Mutations of a minibinder against a TonB C-terminal domain-containing protein

The target is a TonB C-terminal domain-containing protein from Acetobacteraceae.

Target sequence: MKKFLLLVSVVGLSGGAFAHAEVAGASQLLTKGPVYPAAMLVKNETGHVTLTADIDKTGHTVNCQIIATTNPGFNESALDYCRRELYRPAARNGHPVVEHRHRINVDFSLDK

Starting binder sequence: SNDQRAENKRKAQEEFDLLKPVLAKLDGKANDLKAMGKLGPEARKELRKVTDRNEILEQQLDSDTMKDVDPKDIAELQAKAAKTRKKLEALAAQ

Here is the predicted structure of the unmutated complex.
């Protein structure tokens, strides 16, 4: 079971950090994506924004920060998206915990 | 507050007003592609780009940003975007 065992043991598994099998990372619940700024549509501009946020025990994002952007014209939309996000909070032994510096990548593409 | 509500409405209207010329350009490109007759590979790449842009515009019209725009104005632009989408689908099917 060569590749099968690798896939099962790896994260091909839908499980979170299972070296700590009782630890699950936060998972996104909100289905609406970021809003494409109309000004960027007019200009045919694209971009990618990387943010971090802490996810509190109730599943809300706090301290949204942009750590990289290819085009500042998307920054406000990416921050608004980050602030609207709702997660199932991270858990340790079945109890919600704060996840720090959860990475969020937002892609703004015209060829979806 | 009344000031915040007015500002939210102004921002939403500005976003909506920018979408009108975007749709007009997309519809114009669809008509140009239709006038070409049989589409070669480069024209089919353009067709895909126009199609993707029209889809993004339709998604934007459904966004929470548009909730402060007059629903009749939203529906009118949505209807125009749907007509453009149908032209693009017909071209893609050739």
């Amino acid at each position: 079971m060569k590749k099968f065992l690798l896939l099962v043991s790896v994260v091909g598994l839908s499980g979170g950090a299972f070296a700590h099998a009782e630890v699950a990372g936060a998972s996104q619940l909100l289905t609406k994506g970021p809003v494409y700024p109309a000004a960027m549509l007019v200009k045919n501009e694209t971009g990618h924004v990387t943010l971090t946020a802490d996810i509190d025990k109730t599943g809300h994002t706090v301290n949204c920060q942009i750590i990289a952007t290819t085009n500042p014209g998307f920054n406000e939309s990416a921050l608004d998206y980050c602030r609207r996000e709702l997660y199932r909070p991270a858990a340790r032994n079945g109890h919600p915990v704060v996840e720090h510096r959860h990475r969020i990548n937002v892609d703004f593409s015209l060829d979806k | 507050s009344n000031d915040q509500r007015a500002e939210n409405k102004r921002k939403a209207q500005e976003e909506f007003d920018l979408l009108k010329p975007v749709l007009a350009k997309l519809d114009g490109k669809a008509n140009d592609l239709k006038a070409m007759g049989k589409l070669g590979p480069e024209a089919r790449k353009e067709l895909r780009k126009v199609t993707d842009r029209n889809e993004i515009l339709e998604q934007q019209l459904d966004s929470d940003t548009m909730k402060d725009v007059d629903p009749k104005d939203i529906a009118e632009l949505q209807a125009k975007a749907a007509k453009t989408r149908k032209k693009l689908e017909a071209l893609a099917a050739q």

None of these binders has been made or assayed; all structures and binding effects are computed predictions.

1. The E46T/Q60I mutant's predicted affinity for the target increases. Both mutations lie in binder helix 2, where position 46 makes no lasting target contact before or after. Gln60 donates a hydrogen bond to the backbone of target Tyr36, whereas Ile60 rests against target Tyr36 and Ala38. The binder shifts, bringing its Leu57 to target Leu41 and its Asp73 to target Ala39 and Val42, while its Glu15 and Leu18 lose contacts. A nonpolar side chain plausibly suits this patch, although the paired change cannot assign the gain to either mutation. Both are carried into the parent sequence, the best design so far.

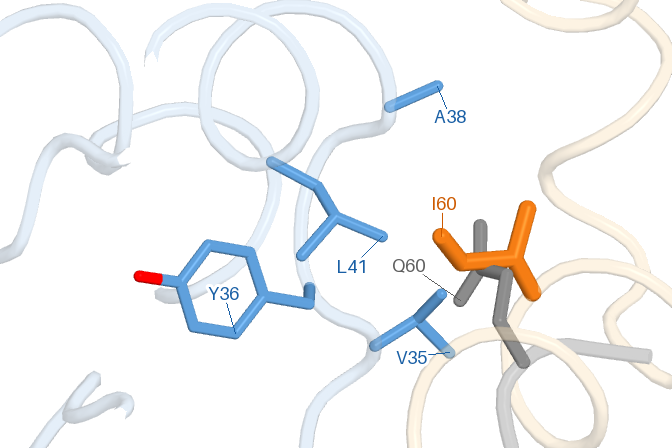
Q60I beside target Val35, Tyr36, Ala38 and Leu41, with the old side chain in gray, the new one in orange and target residues in blue. These views use one predicted model apiece and draw its polar contacts as dashes; the text follows the consensus of the predictions, so the two can differ.

2. K25Y in the binder, when compared with the parent sequence, produces much tighter predicted binding. Neither lysine nor tyrosine at this helix 1 position touches the target consistently. The binder nevertheless moves again: its Glu15 and Leu18 return to target Ala38, with Glu15 recovering a backbone hydrogen bond, while its Leu57, Ile60 and Asp73 release target Leu41, Ala38 and Ala39, respectively. The benefit therefore appears indirect, perhaps arising from how helix 1 is seated. Tyr25 is retained.

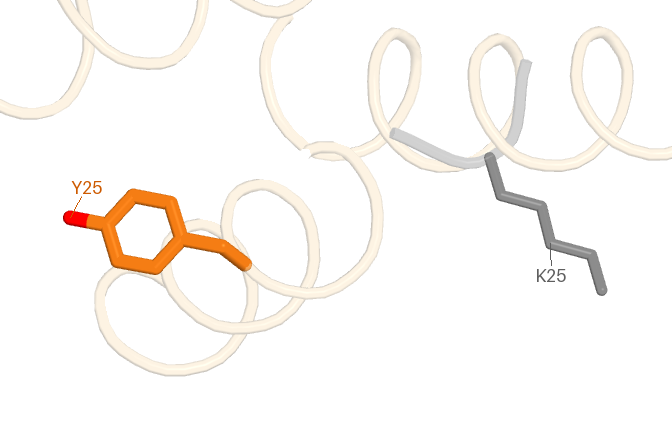
K25Y on superimposed binders, with no target residue near enough to be drawn.

3. D64S is likely a major setback. Asp64 lies in a binder loop and has no stable partner on the target, yet with serine there the binder cannot be placed reliably. Direct contacts do not explain this; the aspartate may help shape the loop after helix 2. The parent sequence stands.

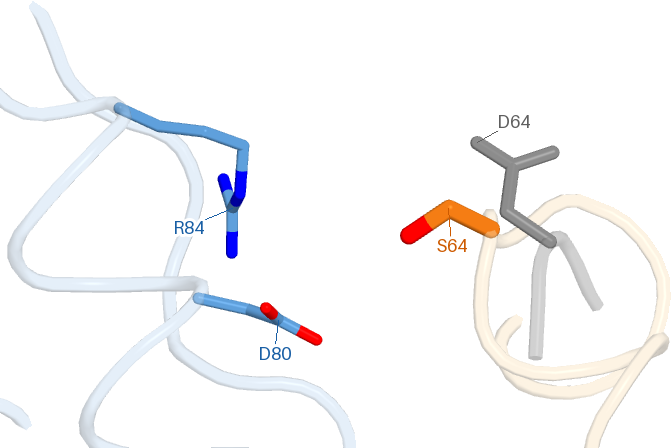
D64S with target Asp80 and Arg84.

4. Modelled binding to the target, given A79K, stays about level. Position 79 belongs to binder helix 3, and neither the small alanine nor the long, charged lysine engages the target, which probably accounts for the tolerance. The mutation is not carried forward.

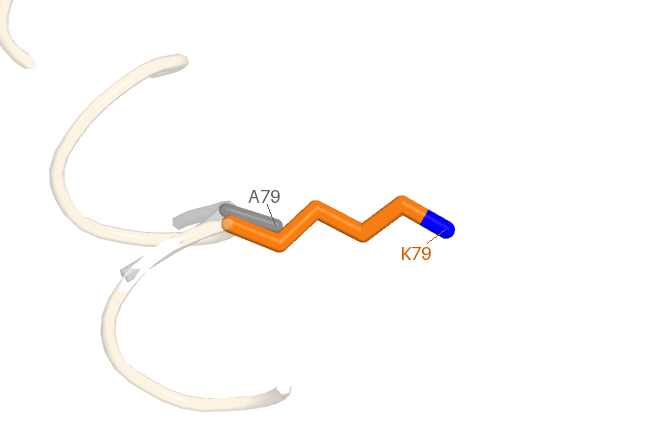
A79K, with no target residue close enough to appear.

5. With D64W in place, the target is predicted to be engaged far worse than by the parent sequence. No persistent contact is removed from this binder loop position, but the complex again becomes ill defined. Since a small polar residue and a large aromatic one both fare badly, loss of the aspartate seems to matter more than the size of its replacement. Asp64 stays.

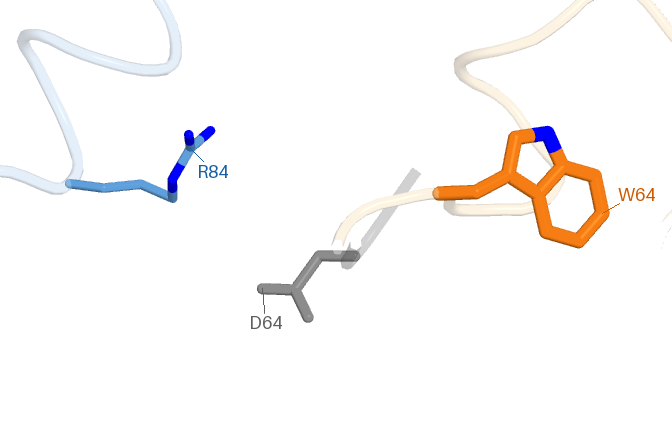
D64W with target Arg84.

6. The I60F mutant's computed affinity decreases sharply. Binder Ile60 lies against target Tyr36 in the parent sequence, whereas the phenylalanine mutant has no dependable placement. Both side chains are hydrophobic, so shape is the likelier difficulty: a broad, rigid ring may not fit where a compact, branched chain does. Isoleucine is kept.

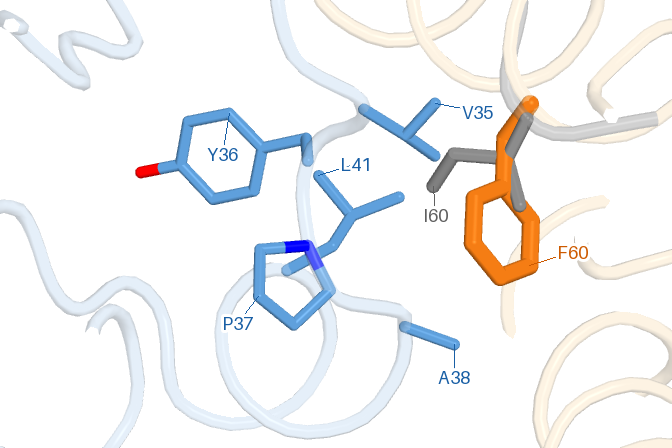
I60F, superimposed on the parent complex, with target Val35, Tyr36, Pro37, Ala38 and Leu41.

7. R53F and S63P together, compared with the parent sequence, produce much looser predicted binding. In the parent, Arg53 of binder helix 2 hydrogen-bonds to target Asn44, and Ser63 of the following loop touches target Val35. The mutant's position on the target is uncertain. Phenylalanine cannot supply that hydrogen bond and proline restricts the backbone, so either could be responsible. Neither is adopted.

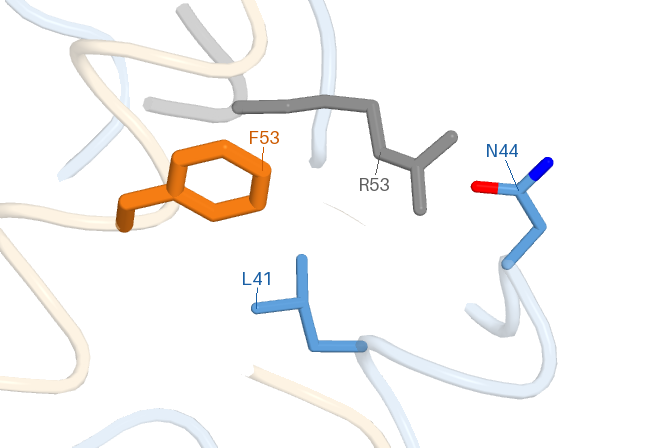
R53F from the R53F/S63P mutant, superimposed on the parent complex, with target Leu41 and Asn44.

8. R53E is expected to be a severe setback. Reversing the charge at this binder position removes the hydrogen bond to target Asn44, and the binder is modelled in a different arrangement, with Glu53 hydrogen-bonded to target His60 and lying against it and target Leu86. These contacts apparently do not compensate, suggesting that arginine helps hold the binder at its original site. Arg53 remains.

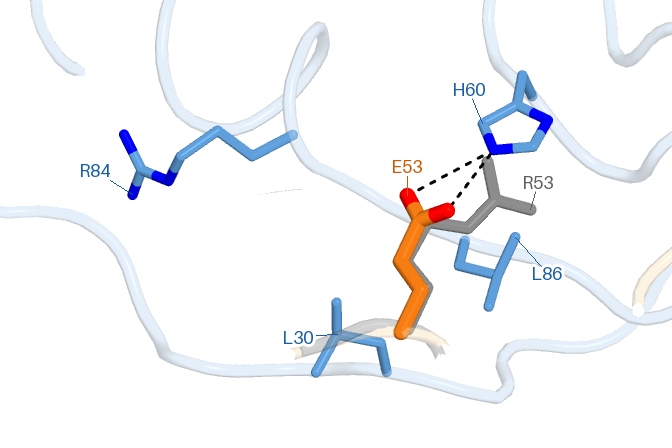
R53E on superimposed binders, with target Leu30, His60, Arg84 and Leu86.

9. Predicted binding, given I60Q, drops steeply. Restoring the starting glutamine removes the binder isoleucine that meets target Tyr36, and no trustworthy arrangement of the complex emerges. Because binder Thr46 is unchanged, this reversion isolates position 60 and supports a preference for nonpolar packing there, at least in the present background. The reversion is discarded.

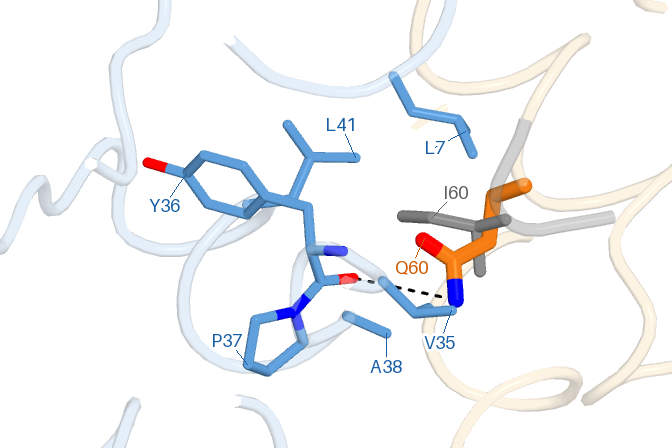
I60Q with target Leu7, Val35, Tyr36, Pro37, Ala38 and Leu41.

10. With R53F and S63W in place, modelled engagement of the target is far poorer than with the parent sequence. Bulky aromatics replace the binder arginine that bonds to target Asn44 and the small binder serine beside target Val35. The resulting complex is too uncertain for new contacts to be read. R53F is shared with mutant 7 and could explain both results, so the tolerance of position 63 remains unresolved. Both mutations are dropped.

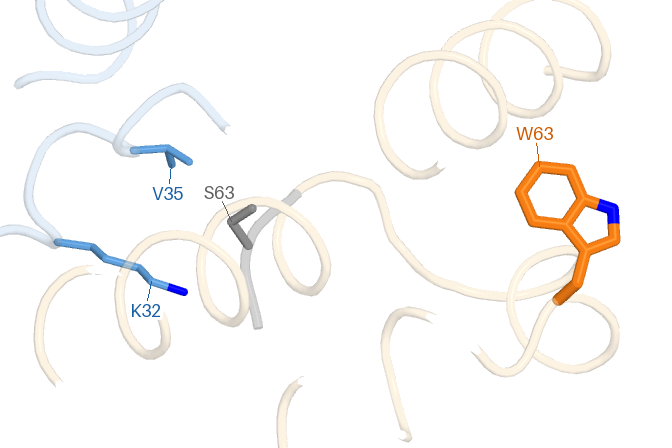
S63W from the R53F/S63W mutant, superimposed on the parent complex, with target Lys32 and Val35.

11. The V22F mutant's predicted affinity increases greatly. In binder helix 1, Val22 already meets target Leu41 and Val42; phenylalanine keeps these partners and probably covers their hydrophobic surface more fully. Helix 2 also acquires a hold on target Asp111: binder Lys49 lies against it, Asp52 hydrogen-bonds to its backbone and Arg53 forms a salt bridge with it. Meanwhile, binder Leu18 leaves target Val42 and binder Ile56 leaves target Leu110. The gain may thus combine local packing with polar contacts farther away. Phe22 joins the parent sequence.

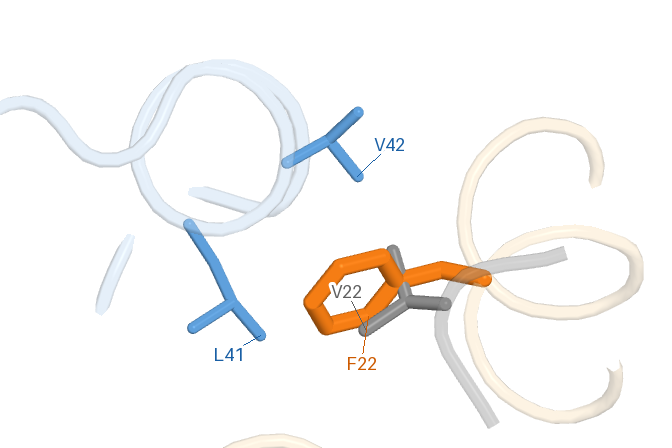
V22F with target Leu41 and Val42.

12. I60Q, now compared with the parent sequence carrying Phe22, produces far looser computed binding. Binder Ile60 sits against target Tyr36 and Ala38, but glutamine only grazes these residues and Val35, and binder Thr65 loses its contact with target Val35. The larger hydrophobe at position 22 evidently cannot substitute for packing at position 60. Ile60 is preserved.

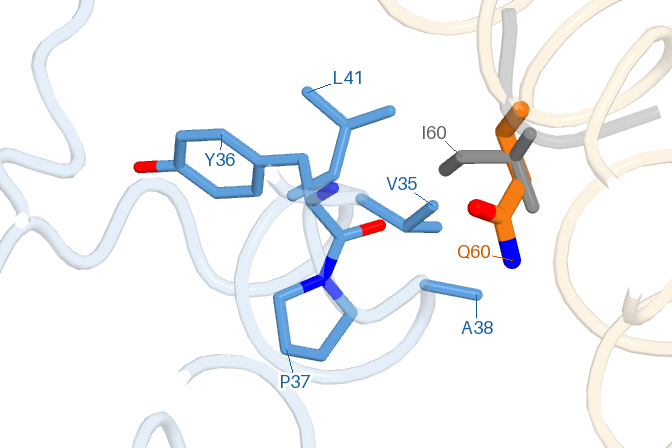
I60Q with target Val35, Tyr36, Pro37, Ala38 and Leu41.

13. T65W is likely to make little difference. In the binder loop, Thr65 touches target Val35; tryptophan maintains this, extends to target Pro37 and Ser77, and hydrogen-bonds to target Asp80. The contacts do not explain why the wider footprint brings no predicted gain, though the cost of ordering a large side chain on a loop might offset it. The parent sequence keeps threonine.

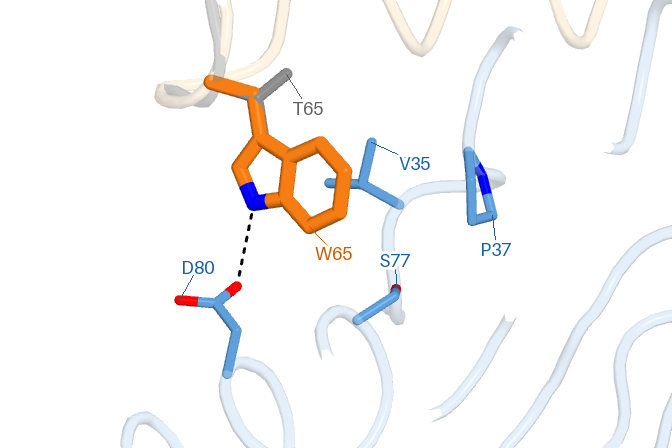
T65W on superimposed binders, with target Val35, Pro37, Ser77 and Asp80.

14. Binding, given F22K and K49Y, is predicted to fall substantially. Binder Lys22 fails to maintain the phenylalanine's contacts with target Leu41 and Val42, and binder Tyr49 scarcely reaches target Asp111, the former partner of Lys49. The binder slides: its Glu15 and Leu18 lose target Ala38 and Ala39, while its Val69, Asp73 and Glu76 meet target Ala38, Ala39 and Val42, respectively. Placing a charge opposite a hydrophobic patch is a plausible cause, but the mutations are not separated. Neither is retained.

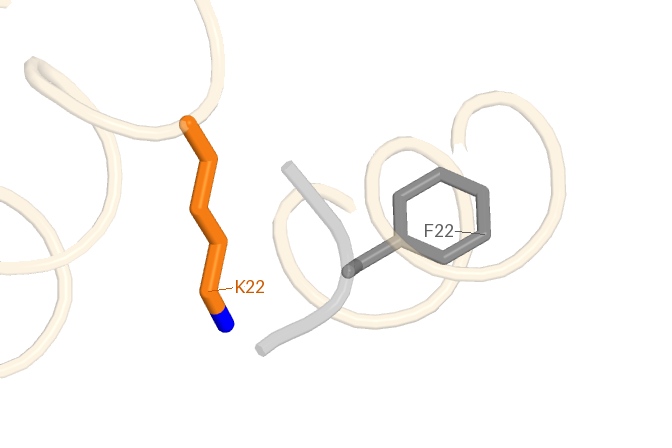
F22K from the F22K/K49Y mutant on superimposed binders, with no target residue within drawing range.

15. With R53F alone in place, the target is expected to be engaged much less well than by the parent sequence. Binder Arg53 now lies along target Leu41 and Leu110, hydrogen-bonds to target Asn44 and pairs with target Asp111. Phenylalanine preserves only the leucine contacts. Binder Lys49 and Asp52 also disengage from Asp111, and a new salt bridge between binder Glu55 and target Lys112 does not rescue the mutant. The arginine's charged, hydrogen-bonding tip therefore seems critical, and Arg53 is kept.

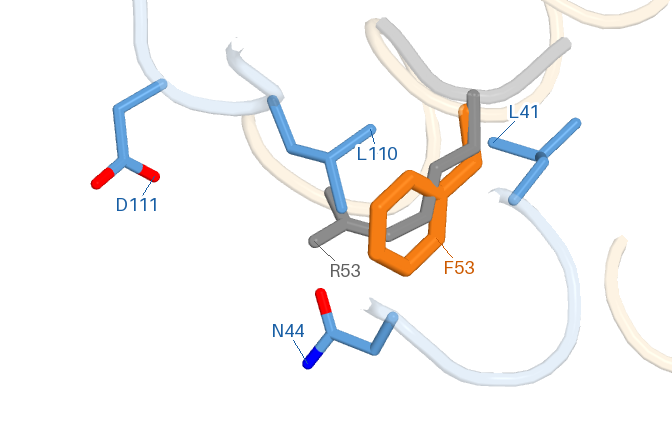
R53F with target Leu41, Asn44, Leu110 and Asp111.

16. The R53W mutant's modelled affinity decreases markedly. Tryptophan likewise covers target Leu41 and Leu110 but forms neither the hydrogen bond to target Asn44, despite its indole donor, nor the salt bridge to target Asp111. Binder Lys49 and Asp52 again let go of Asp111, suggesting that arginine organizes this whole polar cluster. The parent sequence is unchanged.

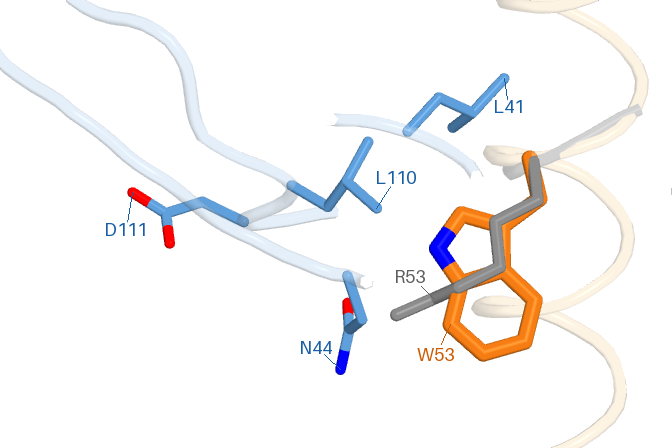
R53W with target Leu41, Asn44, Leu110 and Asp111.

17. I60R, relative to the parent sequence, produces much weaker predicted binding. Arginine retains contact with target Tyr36, hydrogen-bonds to its backbone and reaches target Val35, but lacks the isoleucine's contact with target Ala38. Binder Thr65 also loses target Val35, and binder Arg53 loses target Leu110. As with the starting glutamine, a backbone hydrogen bond appears a poor exchange for compact aliphatic packing. The mutation is set aside.

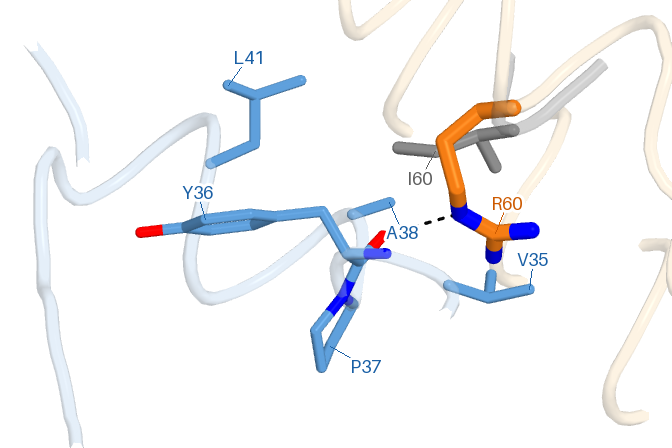
I60R with target Val35, Tyr36, Pro37, Ala38 and Leu41.

18. K11D with E15F is likely a setback. In binder helix 1, Lys11 forms a salt bridge with target Glu76, which the shorter, negatively charged aspartate cannot make. Binder Glu15 rests on target Ala38 and hydrogen-bonds to its backbone, whereas phenylalanine only brushes it. Either polar loss could account for the decline, and neither mutation is carried forward.

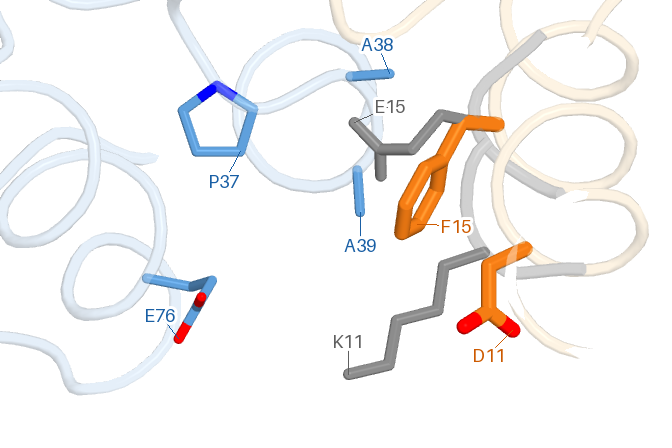
K11D and E15F with target Pro37, Ala38, Ala39 and Glu76.

The best design overall is mutant 11, which carries V22F, K25Y, E46T and Q60I. It is predicted to bind far better than the starting binder, and its interface is modelled with confidence.

Final binder sequence: SNDQRAENKRKAQEEFDLLKPFLAYLDGKANDLKAMGKLGPEARKTLRKVTDRNEILEQILDSDTMKDVDPKDIAELQAKAAKTRKKLEALAAQ

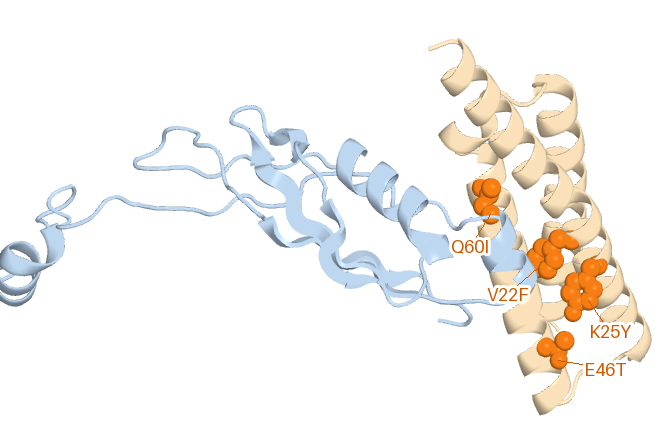
The whole final complex, with the target in pale blue, the binder in pale orange and the side chains that differ from the start as orange spheres.

For this target, the predictions favor a binder that covers the largely nonpolar stretch from target Val35 to Val42. They favor phenylalanine over valine at binder position 22, against target Leu41 and Val42, and a compact aliphatic isoleucine at position 60, against target Tyr36 and Ala38. Binder Leu18, Leu19 and Ile56 complete this surface, although none is varied, while Ser63 and Thr65 border target Val35.

Around that patch, the predictions favor arginine at binder position 53, whose stem lies on target Leu41 and Leu110 while its tip meets target Asn44 and Asp111. Binder Lys11 and Glu15, which reach target Glu76 and the Ala38 backbone, are supported only as a pair. Binder Tyr25 and Asp64 are preferred despite lacking steady target contacts, and the contribution of Thr46 is unknown. The predictions disfavor aromatic or acidic residues at position 53, aromatic or long polar residues at position 60 and, less certainly, a charge at position 22. Added contacts alone, as with tryptophan at position 65, need not improve predicted binding.